Scientist: The target is a type III effector from Gammaproteobacteria: MNATDATSDTAALTEESLLQLLETRPNEVEFEQVMAIIDAHYDYTPTRFINGVKGDQVINAAGENEGSCRIFAFAQRHELNTARTLACFGRFYRDDVLDQLNGKNHPNIRVFMRHGWAGIQFDGNPLTPRKLH

The starting nanobody, numbered sequentially along its chain, is: QVQLVESGGGLVQAGGSLRLSCAASGRISSDYLMGWFRQAPGKERESVAAIDFFFDTTHYADSVKGRFTISRDNSKNTVYLQMNSLKPEDTAVYYCAALNLSGTSNREGYIYWGQGTQVTVSS

Colleague: All the structures and binding outcomes here are computational estimates, and none has been measured.

Scientist: What does F55P+G103N do, in CDR2 and CDR3?

Colleague: It is predicted to impair binding. F55 nestles among target P26, N27, A87, Y93 and R94, whereas proline reaches only N27, and binder D52 loses its hydrogen bond to target Y93. N103 keeps a backbone bond to target T82. Losing the aromatic ring is the likelier cause, though this pair cannot establish that.

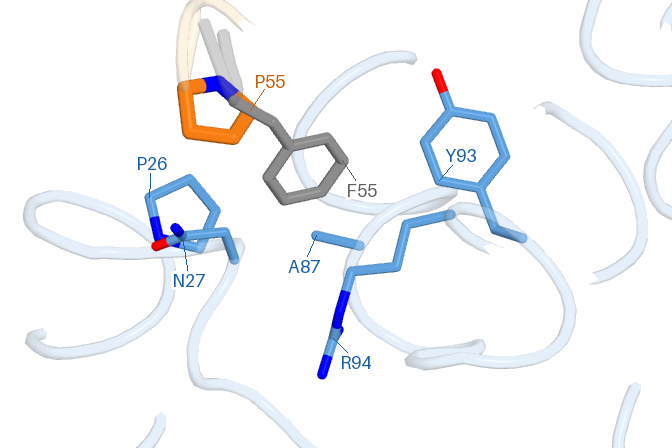
F55P beside target P26, N27, A87, Y93 and R94, with the old side chain gray, the new one orange and target residues blue. In every panel, a dashed line is a polar contact in that particular model; the text follows the consensus of the predictions, so the two can differ.

Scientist: And H59E, in CDR2?

Colleague: Predicted binding is greatly impaired. Histidine hydrogen-bonds to target D99 and the backbone of target L98. Glutamate still rests against target L98 and L101, but loses those bonds and brings a negative charge close to D99, which probably repels it.

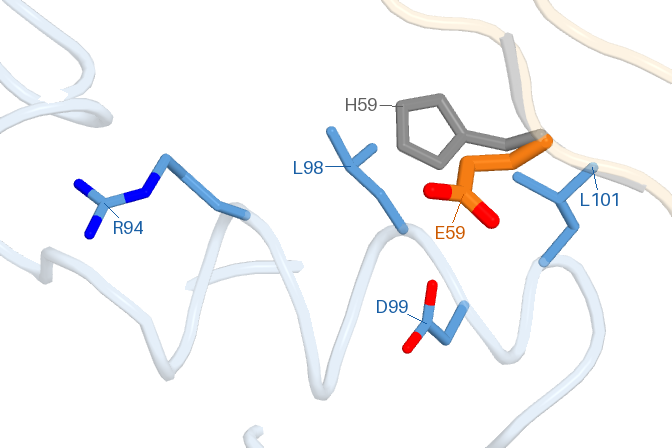
H59E with target R94, L98, D99 and L101.

Scientist: What about F55G+L99Y, in CDR2 and CDR3?

Colleague: That is predicted to impair binding severely. Glycine removes the well-surrounded F55 ring, while tyrosine enlarges a residue that only grazes target M113. No reliable pose emerges, so the new contacts and each mutation's share are unknown.

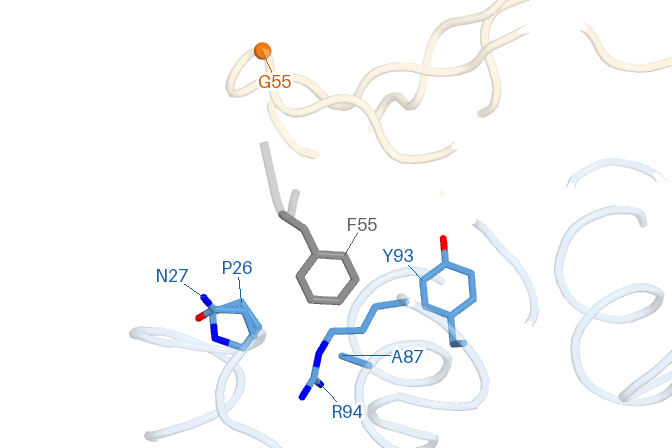
F55G laid onto the parent's pose, with target P26, N27, A87, Y93 and R94.

Scientist: How does L33Y+F54R fare, in CDR1 and CDR2?

Colleague: Modelled binding is sharply impaired. In the parent, L33 skims target Y93, L98 and M113, and F54 lies against target P26, A83 and R84. Arginine might repel R84, or tyrosine might crowd the interface, but there is no dependable pose to decide.

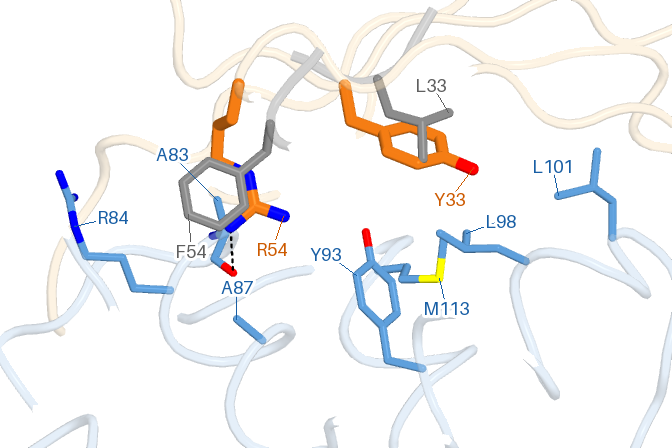
L33Y+F54R with target A83, R84, Y93, L98 and M113.

Scientist: What happens with S102E, in CDR3?

Colleague: Predicted binding is essentially unchanged. Serine and glutamate alike only brush target N81, so the charge apparently finds no partner.

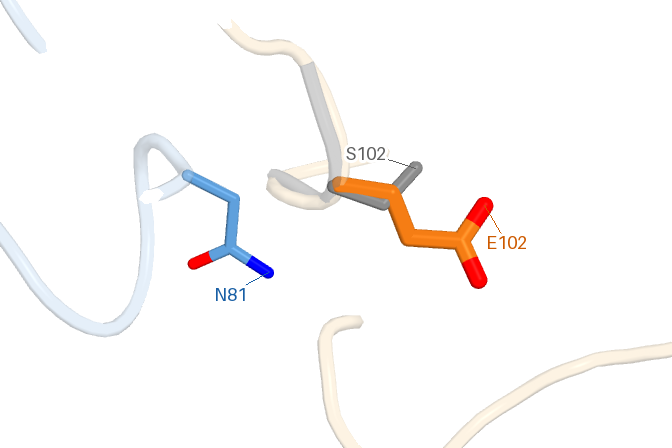
S102E beside target N81.

Scientist: And G103N alone?

Colleague: It makes little difference to predicted binding. Asparagine keeps the backbone bonds to target T82 and adds a side-chain bond. Binder Y110 gains contact with target R114, H115 and G116, while binder S105 and N106 let go of target W117 and E79, respectively. This tolerance points to F55P as the problem in the earlier pair.

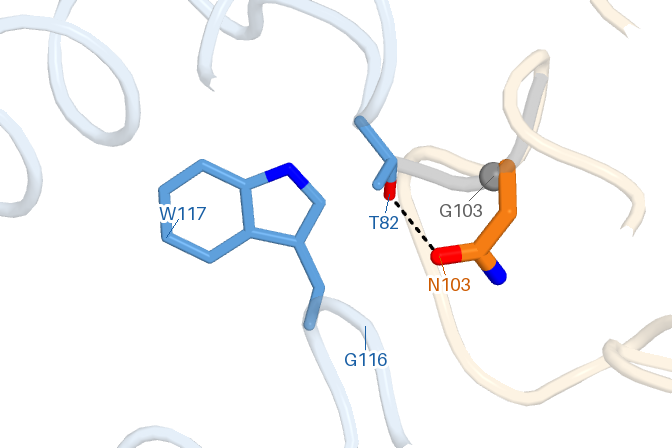
G103N with target T82, G116 and W117.

Scientist: What does L99M do?

Colleague: Expected binding stays about level. Flexible methionine settles against target M113, which leucine hardly reaches, but binder L101 loses contact with target L86. The changes may offset each other.

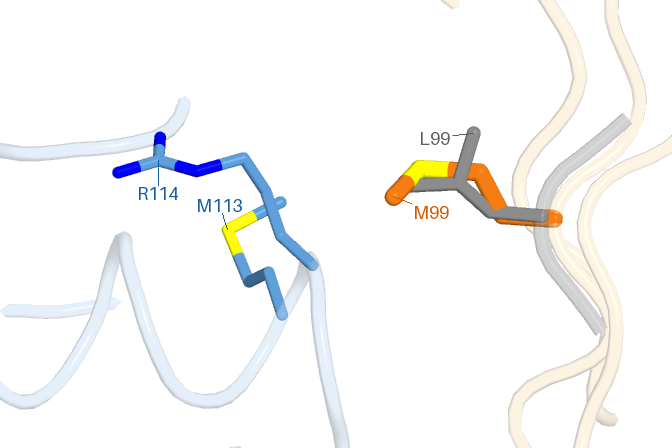
L99M with target M113 and R114.

Scientist: How about D52E+T104N, in CDR2 and CDR3?

Colleague: Binding is predicted to be much the same. N104 meets target N81 as threonine does. The longer E52 gives up aspartate's bond to target Y93 and contact with target L98, and binder F54 and F55 shed some packing. The contacts don't explain why this costs so little.

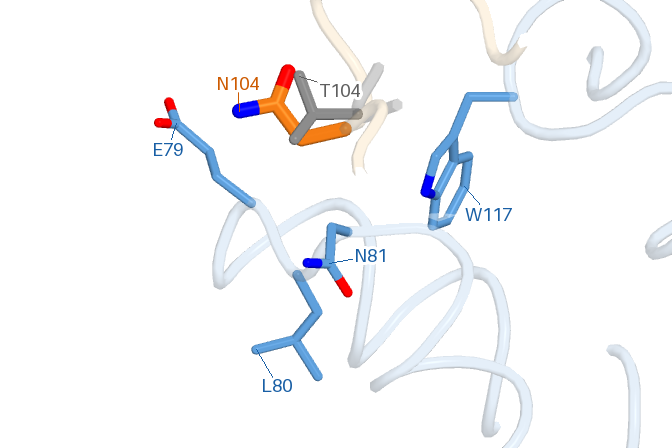
T104N with target E79, L80, N81 and W117.

Scientist: And F54I+I111Y, in the same loops?

Colleague: The prediction barely moves. I54 retains target P26 and A83 but loses R84. Y111 keeps contact with target R114 and also reaches target M113, hydrogen-bonding to its backbone. Binder D31 and D52 lose some packing, so gains and losses may balance.

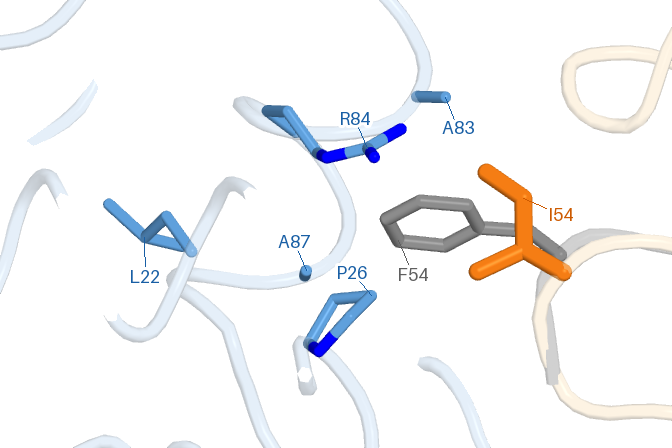
F54I with target L22, P26, A83, R84 and A87.

Scientist: What comes of N106G+E108K, both in CDR3?

Colleague: This design is predicted to improve binding, and replaces the starting nanobody as the parent. G106 gives up asparagine's hydrogen bond to target E79, but K108 lies against target A118, where glutamate has no steady partner. Binder R107 gains a backbone bond to target W117, while binder F55 and L99 gain packing with target L98 and M113, respectively. Glycine's flexibility may let the loop settle, or lysine may suit the site better; their effects are not separated.

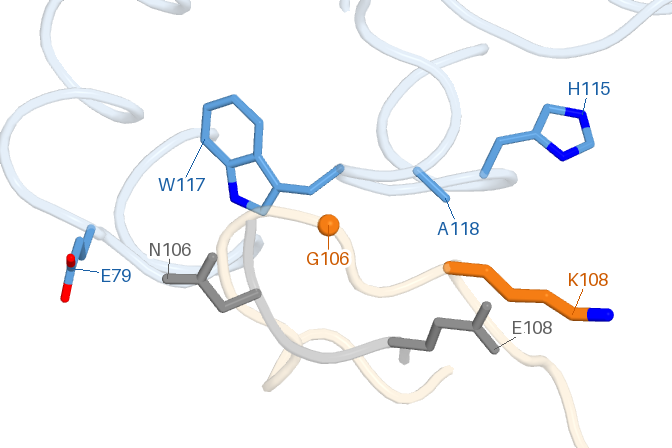
N106G+E108K with target E79, H115, W117 and A118.

Scientist: What does L99D do to this parent?

Colleague: It impairs predicted binding. Aspartate scarcely reaches target M113, and binder R107 loses its backbone bonds to target W117 and A118. Since methionine is tolerated here, a short, charged side chain probably suits this nonpolar neighbor poorly.

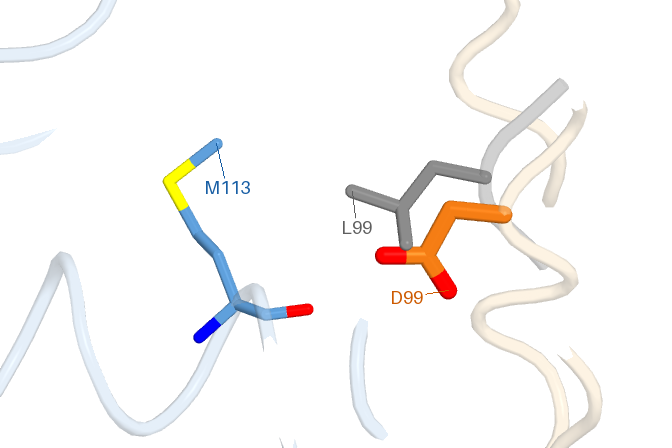
L99D beside target M113.

Scientist: And S102I+S105Y, in CDR3?

Colleague: A large impairment of binding is predicted. I102 stays at the fringe of target N81, like serine. Y105 presses against target Q76 and W117, where serine only skims W117. These contacts don't account for the drop, but they show that more contact need not help.

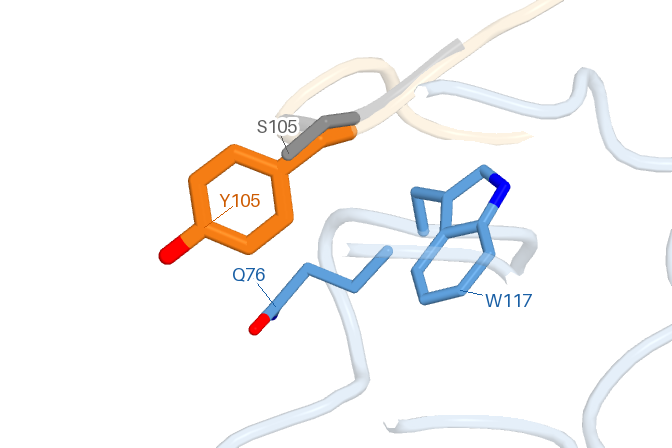
S105Y with target Q76 and W117.

Scientist: How does G103M+K108V turn out?

Colleague: The pair is expected to impair binding. M103 preserves the backbone bonds to target T82, but V108 loses target A118. Backbone bonds also disappear from binder R107 to target W117 and A118, and from binder G109 to target H115. That loss may outweigh new packing by binder Y110, though either mutation could be responsible.

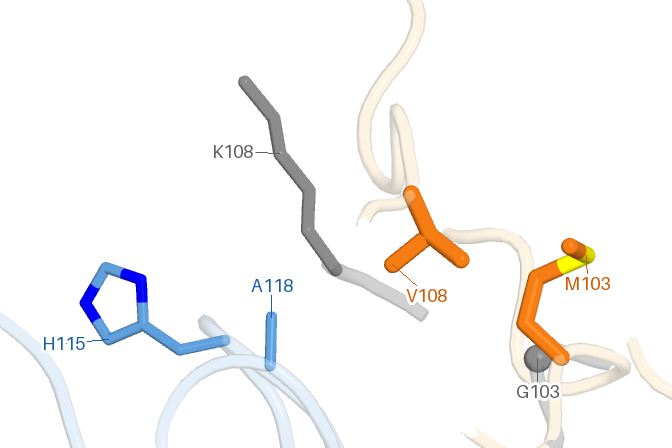
G103M+K108V with target H115 and A118.

Scientist: What about G109Q, in CDR3?

Colleague: Computed binding holds steady. Glutamine trades glycine's backbone bond to target H115 for a bond to the backbone of target M113, and lies along target R114, H115 and G116. Binder R107 loses its bond to target W117, perhaps cancelling the gain.

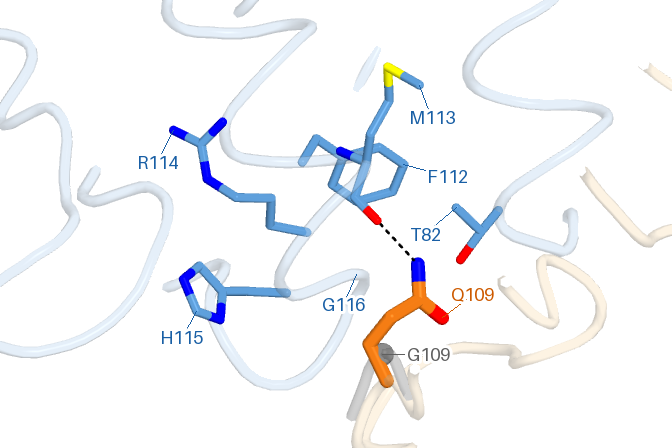
G109Q with target M113, R114, H115 and G116.

Scientist: And G109V?

Colleague: Valine is predicted to improve binding, and this design becomes the parent. It also gives up the backbone bond to target H115, but sits against target R114 and H115 while binder R107 keeps its bonds. A compact side chain seems to add packing without unsettling that backbone pairing, although binder L99 and L101 lose their packing with target M113 and L86.

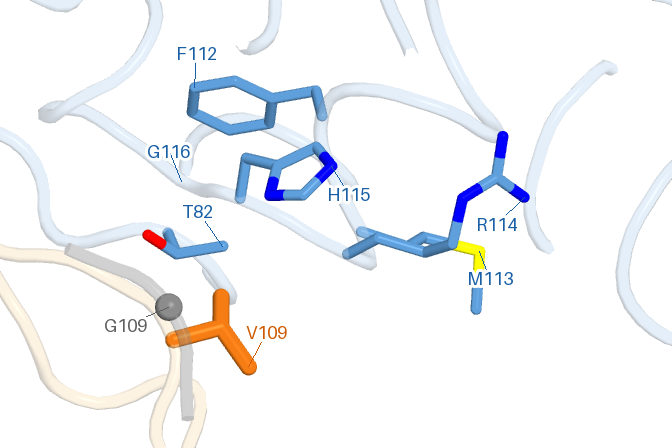
G109V with target M113, R114, H115 and G116.

Scientist: What does F54L+S105V do?

Colleague: No appreciable change in binding is predicted. Leucine preserves the contacts with target P26, A83 and R84, suggesting that position 54 needs no aromatic ring. V105 meets target Q76, where serine lightly touches target W117.

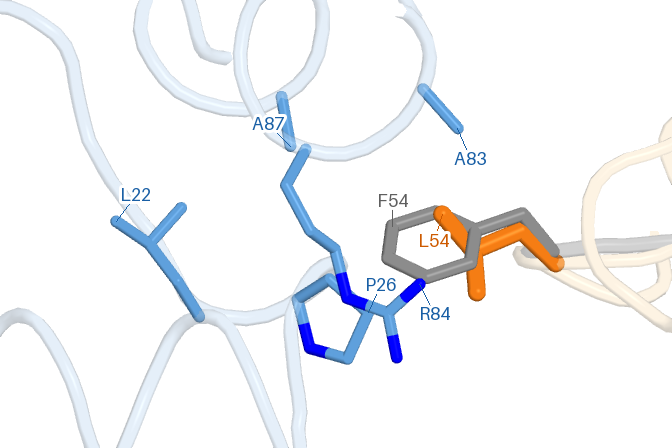
F54L with target L22, P26, A83, R84 and A87.

Scientist: How about T104E?

Colleague: Modelled binding is comparable to the parent's. Glutamate rests against target N81 just as threonine and asparagine do, so this contact seems undemanding.

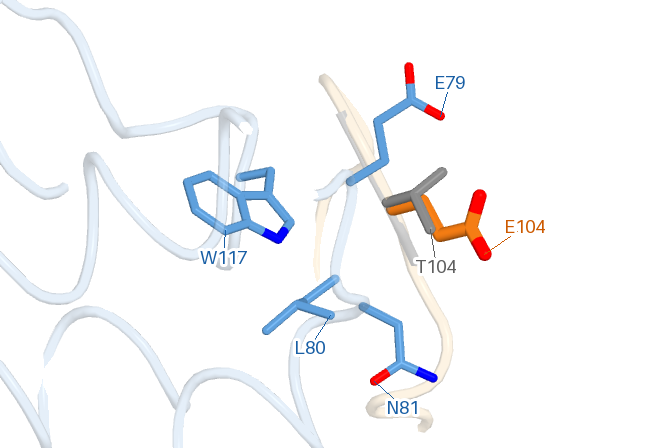
T104E with target E79, L80, N81 and W117.

Scientist: And K108R?

Colleague: It leaves predicted binding about where it is. In this parent, lysine only brushes target H115 and A118, and arginine does likewise with the same charge.

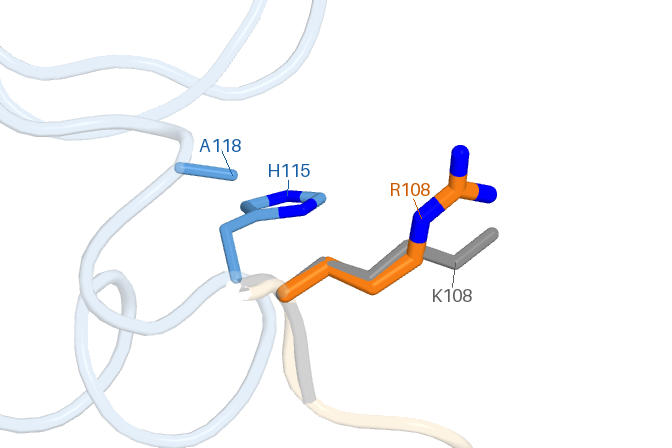
K108R with target H115 and A118.

Scientist: Which design is best overall?

Colleague: The one carrying N106G+E108K+G109V, which is predicted to improve binding greatly over the start and has a confidently modelled interface: QVQLVESGGGLVQAGGSLRLSCAASGRISSDYLMGWFRQAPGKERESVAAIDFFFDTTHYADSVKGRFTISRDNSKNTVYLQMNSLKPEDTAVYYCAALNLSGTSGRKVYIYWGQGTQVTVSS

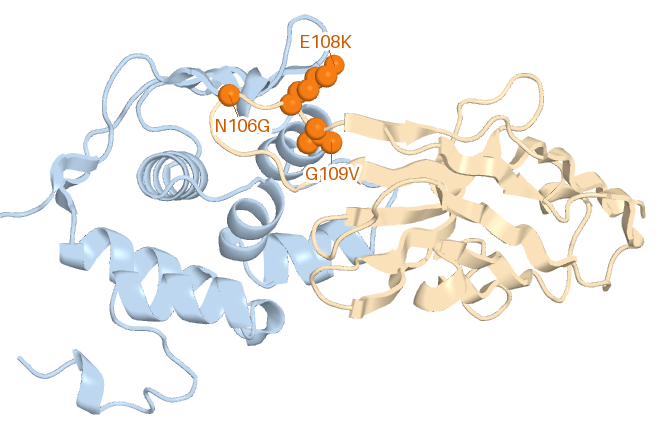
The final complex, with the target pale blue, the binder pale orange and side chains that differ from the start as orange spheres.

Scientist: What does this target want from a binder?

Colleague: In CDR2, the predictions favor aromatic F55 in the patch around target P26, A87 and Y93, a hydrophobic residue at 54, and H59 as a hydrogen-bond partner for target D99. Binder D31 forms a salt bridge with target R84, though no mutation tests it.

In CDR3, they favor backbone pairing, from binder L101 and G103 to the target's T82–A83 stretch and from binder R107 to target W117 and A118. That goes with glycine at 106 and a basic residue at 108 together, and compact valine at 109. They disfavor acidic residues at binder positions 59 and 99, designs that strip the F55 ring, and the combinations L33Y+F54R, S102I+S105Y and G103M+K108V.